The target is a winged helix-turn-helix transcriptional regulator from Hyphomicrobiales, or possibly one domain of it.

Target sequence: MDCVFKAISDPTRRHLLEQLRASAMTVNQMADHLPISRPAVSQHLRALREAQLVTVQNSGTRRVYMFNDAGFRHLQAWIETFSLRQDPGGGTEPVR

Starting nanobody: EVQLVESGGGLVQAGGSLRLSCVASGIILGLTDMAWYRQPPGNERDWVATIDGGRTNYADSVKGRFTVSRDNAKNTLYLQMNSLEPEDTATYYCWDWDGEIWGQGTLVTVSS

Folding the sequences together gives this model.
């Protein structure tokens, strides 16, 4: 998907994904670890959310972002089509 | 710096209408999920409405009477309030979840 490729082409967005893979976080928590403004973090998260790489949950006034692997499903399948290996008898098991 | 400034509150008779405004600076409001909350006198803040992308959702107590909209050119969020009743009396706030920022609020008083 072009959306996923654009989303992960930015090093800041890749870093945010790594943070969110480790734990769910608010924008303020993510911004505390970065040399960019809170509104800039929000715009990065919007792009990741549109690519289905993050989800958000509101609980009252608290808004927490979480990693979502749904956006990677088609990319992972597409990358696997570039394997130069045929399916050998003891083939590579998928990660998870 | 992110700021939200509400305005448009005032005294109105029951059955009347008001339009509240929330002017944002330091964020792009069209790219930001926003909400309206209200705090009745002596009570906690209650959720009123949300705008999330192009979708709006409303509390049951205001459905059909209140409408959220925005003007991206003016970076302004609106709450159109119709058929107002005394129980709608409250200080109204706009809310930016990502920034965890409230405006200063605008008081709406609905007289019977």
């Amino acid at each position: 998907m072009d959306c996923v490729f654009k989303a992960i082409s930015d090093p800041t967005r890749r870093h945010l994904l790594e943070q969110l893979r480790a734990s769910a976080m608010t924008v303020n928590q993510m911004a505390d670890h970065l040399p960019i403004s809170r509104p800039a973090v929000s715009q990065h998260l919007r792009a990741l959310r549109e690519a289905q790489l993050v989800t958000v949950q509101n609980s009252g006034t608290r808004r927490v972002y979480m990693f979502n692997d749904a956006g990677f499903r088609h990319l992972q399948a597409w990358i696997e089509t570039f394997s130069l290996r045929q399916d050998p008898g003891g083939g590579t098991e998928p990660v998870r | 710096e992110v700021q939200l400034v509400e305005s448009g509150g005032g005294l109105v008779q029951a059955g009347g209408s008001l339009r509240l405004s929330c002017v944002a600076s330091g964020i792009i409001l069209g790219l930001t999920d926003m909400a309206w909350y209200r705090q009745p006198p002596g009570n906690e803040r209650d959720w009123v409405a949300t705008i999330d992308g192009g979708r709006t959702n409303y509390a049951d107590s205001v459905k059909g009477r209140f409408t959220v909209s925005r003007d991206n050119a003016k970076n302004t969020l609106y709450l159109q309030m119709n058929s107002l009743e005394p129980e709608d009396t409250a200080t109204y706030y706009c809310w930016d979840w990502d920034g965890e920022i409230w405006g200063q609020g605008t008081l709406v008083t609905v007289s019977s």

The target's site spanned helices (V27, N28, R38, P39, S42, R46, R49, E50), strands (V56, N58, R62, R63, Y65) and a loop (G60, T61), and was rich in positive charge. Both chains are numbered sequentially, without an antibody numbering scheme. All structures and binding effects here are computed estimates that would need testing by experiment. Each trial made substitutions in the parent, the best nanobody up to that point.

## Trial 1

The R55W + D98W variant was predicted to be a far weaker binder than the parent. R55 in CDR2 had made no steady contact, but D98 in CDR3 had formed a salt bridge with target R63 and hydrogen bonds to S42 and Y65. Tryptophan cannot supply that charge, and no reliable pose emerged.

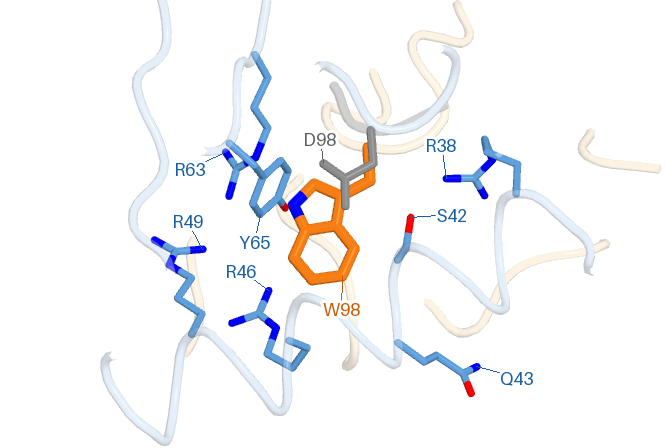
D98W overlaid on the parent's pose near target S42, R63 and Y65, with the old side chain gray, the new one orange and target residues blue. In every panel, a dashed line is a polar contact in that particular model; the description keeps to bonds found in a majority of the models.

## Trial 2

G53L + R55W + D98W was expected to weaken the complex greatly. Adding leucine at CDR2 position 53, where glycine had no steady contact, did not rescue the two tryptophans, and the pose remained uncertain.

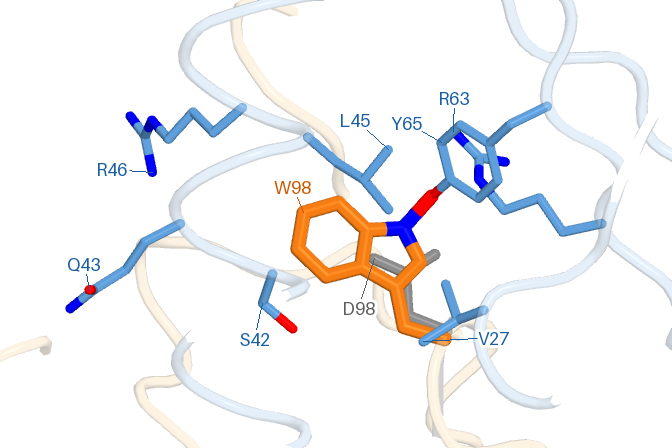
D98W near target V27, S42, R63 and Y65.

## Trial 3

Compared with the parent, the binder carrying D96R + E100R showed a large loss of predicted affinity. In CDR3, D96 had lacked a steady partner, while E100 had hydrogen-bonded to target N28. Two charge reversals facing an arginine-rich surface may have caused repulsion, though no dependable pose was available to show it.

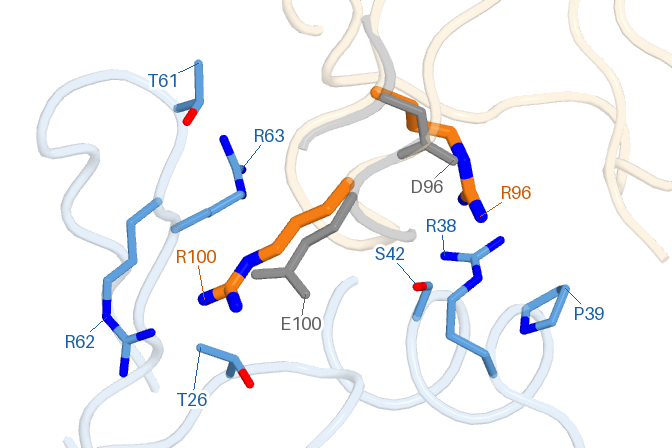
D96R and E100R overlaid on the parent's pose near target R38, R62 and R63.

## Trial 4

Given G26S + W97T, the model expected diminished binding. G26 in CDR1 had only grazed target P39, whereas W97 in CDR3 had lain against N58, T61 and R63 and hydrogen-bonded to the G60 backbone. The variant could not be placed confidently, perhaps because threonine covers so much less surface.

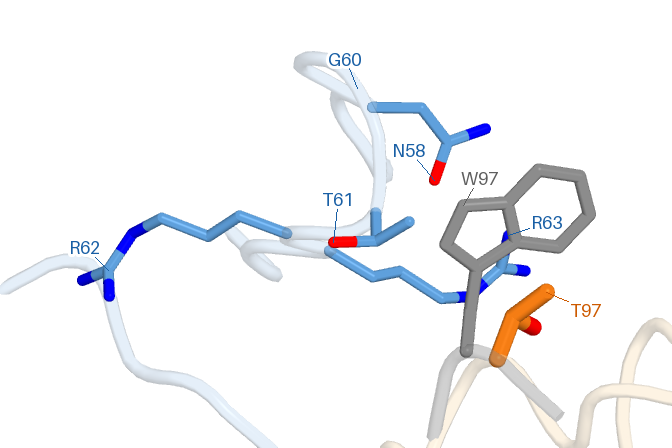
W97T near target N58, G60, T61 and R63.

## Trial 5

The W97N + E100Y form was predicted to perform far worse than the parent. It gave up both the large ring against the target's strands and the glutamate bonded to target N28. With the pose unresolved, neither substitution could be singled out.

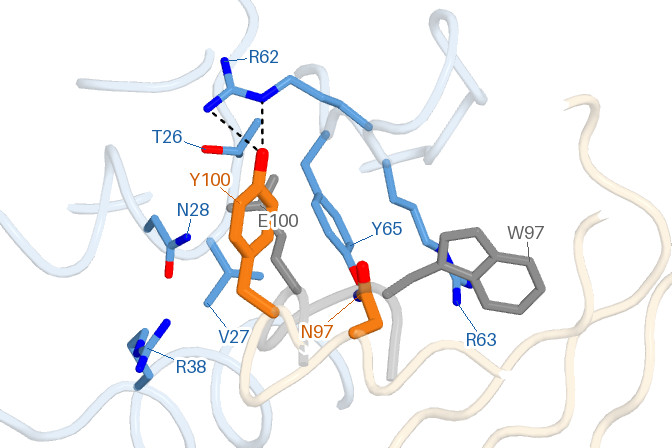
W97N and E100Y near target N28, R62 and R63.

## Trial 6

The D33W + D52Q + D96E variant was modelled as a much weaker binder, without a convincing pose. D33 in CDR1 had formed salt bridges with target R46, R49 and R63, and D52 in CDR2 with R49. Neutralizing both probably mattered more than lengthening the acid at position 96.

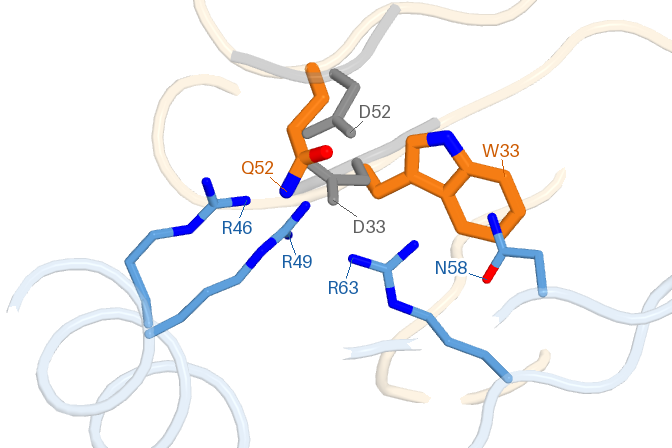
D33W and D52Q overlaid on the parent's pose near target R46, R49 and R63.

## Trial 7

L31D + N57Y + G99H was expected to weaken the complex severely, and yielded no trustworthy pose. The backbone of L31 in CDR1 had hydrogen-bonded to target R46, N57 in CDR2 had no steady partner, and G99 in CDR3 had brushed R38. These contacts did not explain the loss.

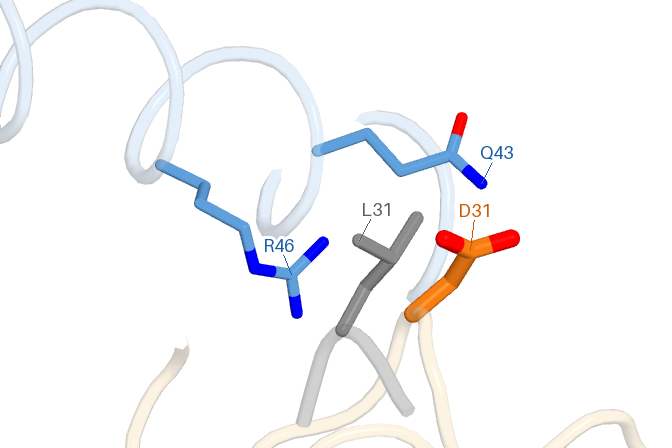
L31D near target Q43 and R46.

## Trial 8

The binder carrying R55W + W97F + D98W showed a large gain in predicted affinity and became the parent. The pose shifted. Previously unengaged, position 55 now packed against target R46, R49 and E50, while F97 rested on T61, R62 and R63. W98 traded the aspartate's contacts for packing on V27, R38, P39 and S42, with backbone hydrogen bonds to N28 and R38.

Elsewhere, binder T50 gained a hydrogen bond to target N58, and D52 a salt bridge to R63. Binder I27 left target P39, and L31 and D33 lost their bonds to R46.

Only W97F separated this variant from trial 1, so it was decisive in this background. Its smaller ring may have allowed a pose that accommodated both new tryptophans.

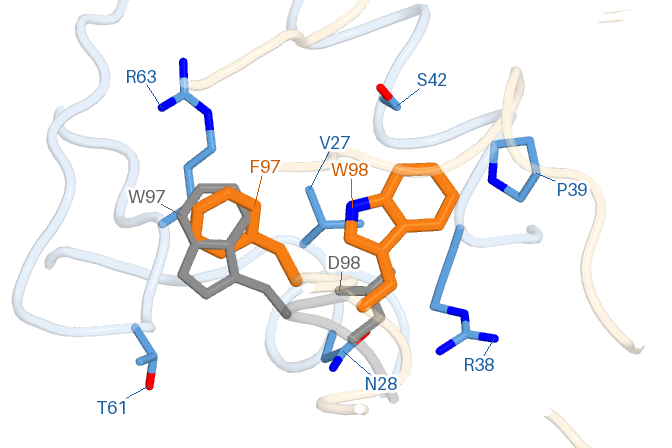
W97F and D98W near target V27, R38, P39, T61 and R63, with the earlier binder laid onto the variant's pose.

## Trial 9

Given D33A + G53W + E100Y, the model expected sharply diminished binding and found no reliable pose. D33 had packed against target R63, while G53 and E100 had only skimmed R46 and N28, respectively. Removing two acids or crowding CDR2 could have been responsible.

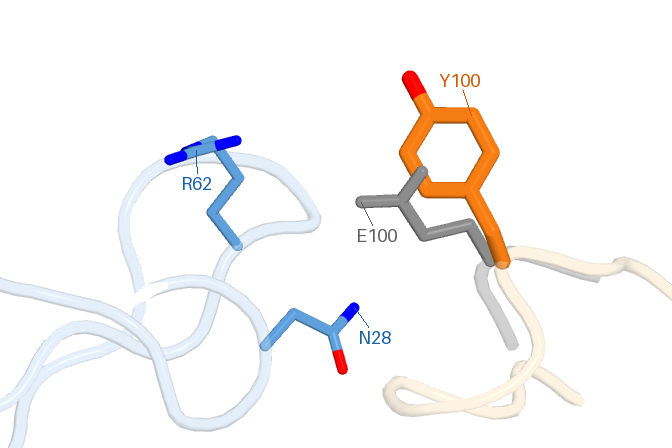
E100Y overlaid on the parent's pose near target N28 and R62.

## Trial 10

The N57E + G99N form was predicted to perform better than the parent and replaced it. Both substitutions turned glancing contacts into polar bonds. E57 formed salt bridges with target R49 and R63, and N99 hydrogen-bonded to R38. Both suited these positively charged hydrogen-bond donors, so either could have contributed.

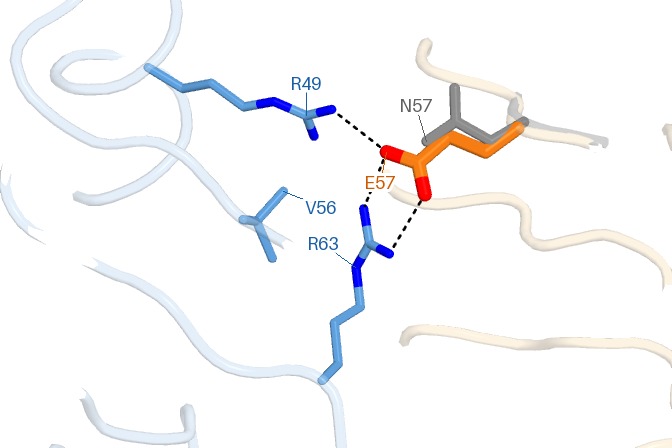
N57E near target R49, V56 and R63.

## Trial 11

The W55R + W98D + N99H variant was computed to be a far weaker binder, with no credible pose. It removed the ring against target R49, the broad packing around V27 and P39, and the amide bonded to R38. Restoring the starting residues at 55 and 98 apparently did not suit the shifted interface, though histidine may have shared the blame.

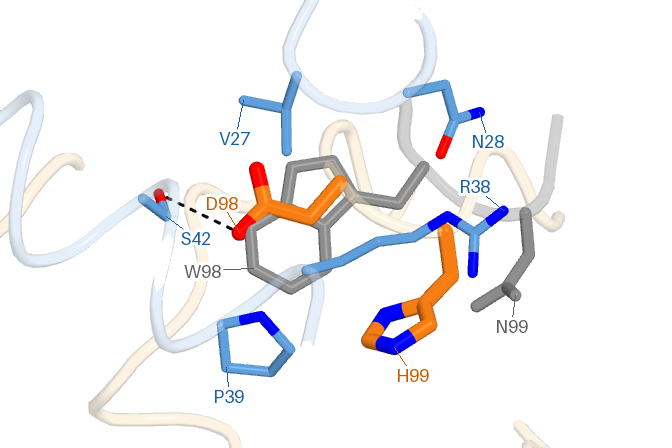
W98D and N99H near target V27, N28, R38, P39 and S42.

## Trial 12

D33E + W55Y was expected to leave the complex about as stable, and the parent was kept. Y55 packed on target R49 as tryptophan had, suggesting that either ring would serve. E33 retained the packing on R63 and added a salt bridge to it and a hydrogen bond to Y65, yet the extra bonds brought no evident net benefit.

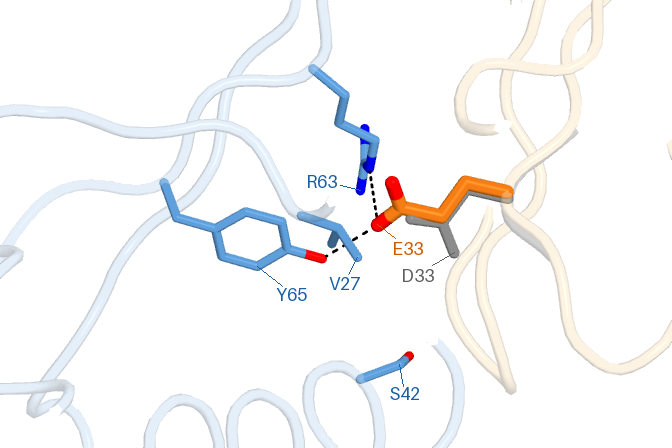
D33E near target S42, R63 and Y65.

## Trial 13

The binder carrying E57K + N99Q showed a large loss of predicted affinity. K57 lost the salt bridges to target R49 and R63, as expected for a positive side chain, and the longer Q99 merely brushed R38. A new salt bridge from binder D33 to target R63 did not compensate.

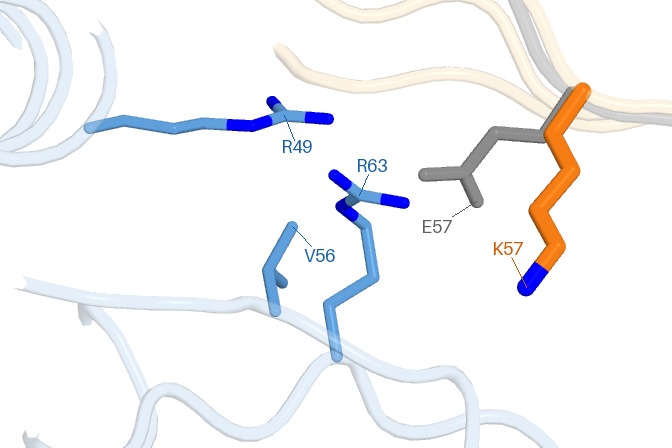
E57K near target R49, V56 and R63.

## Trial 14

Given W55R + E57N, the model expected poorer binding. R55 still packed on target R49 but brought a like charge close to it, while N57 lost both salt bridges and only grazed R63. Although binder L31 gained contact with target P39, the less favorable charge balance probably dominated.

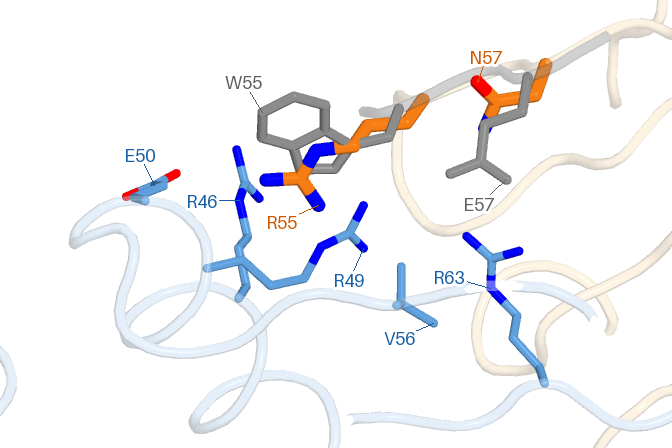
W55R and E57N near target R46, R49, E50 and R63.

## Trial 15

The T32H + E100R form was predicted to outperform the parent and was carried forward. Position 32 in CDR1 made no steady contact before or after. E100 had scarcely reached target N28, whereas R100 hydrogen-bonded to the side chain and backbone of T61, making it the likelier contributor. E100R had also appeared in trial 3, but with D96R and before the pose shifted, so its value may depend on context.

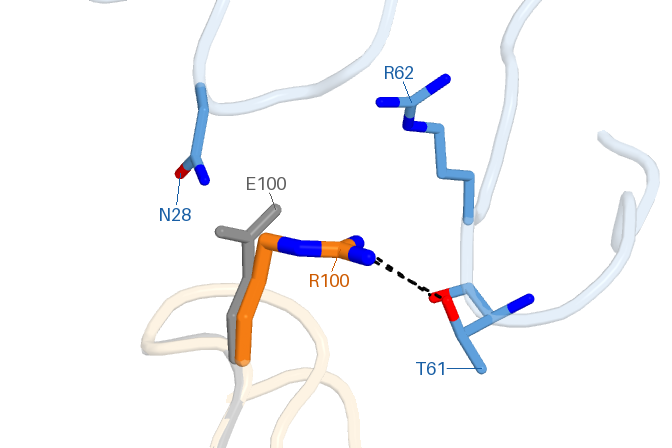
E100R near target N28, T61 and R62.

## Trial 16

The F97V + R100Y variant was predicted to be a much weaker binder. Of phenylalanine's partners, target T61, R62 and R63, valine kept only R63. Y100 lost the bonds to T61 and just brushed N28. The pose moved, breaking binder T50's bond to target N58 and the packing of D33 and D52 on R63. Together, the substitutions seem to have loosened the hold on the target's loop and strands.

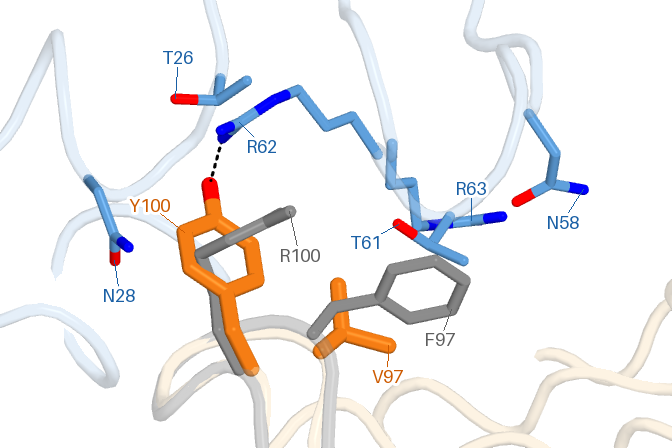
F97V and R100Y near target N28, T61, R62 and R63.

## What the target wants

The best design came from trial 15. It carried T32H + R55W + N57E + W97F + D98W + G99N + E100R and was predicted to bind far better than the start, with a confidently modelled interface.

Final sequence: EVQLVESGGGLVQAGGSLRLSCVASGIILGLHDMAWYRQPPGNERDWVATIDGGWTEYADSVKGRFTVSRDNAKNTLYLQMNSLEPEDTATYYCWDFWNRIWGQGTLVTVSS

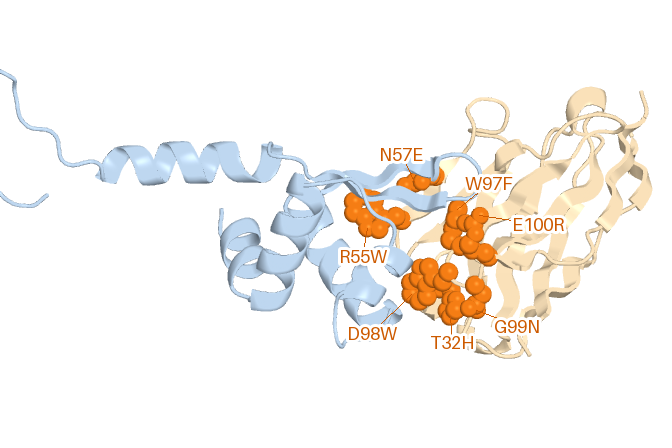
The final complex, with the target pale blue, the binder pale orange and side chains differing from the start as orange spheres.

The predictions favored acids facing the target's arginine cluster: binder D52 bridged R46, R49 and R63, and E57 bridged R49 and R63. Position 33, also against R63, tolerated aspartate or glutamate.

They also favored aromatic packing, with tryptophan or tyrosine at binder 55 against target R49, phenylalanine at 97 against T61 through R63, and tryptophan at 98 against V27, R38, P39 and S42. The new tryptophans paid off only alongside F97. Hydrogen bonds completed the interface, from binder T50 to target N58, N99 to R38, and R100 to T61, which binder Y37, W95 and W102 also contacted.

The predictions argued against positive charge at binder 55 or 57, small side chains at 97, larger replacements for N99, and tyrosine at 100. Each was tested alongside other substitutions, so these cautions remain inferences.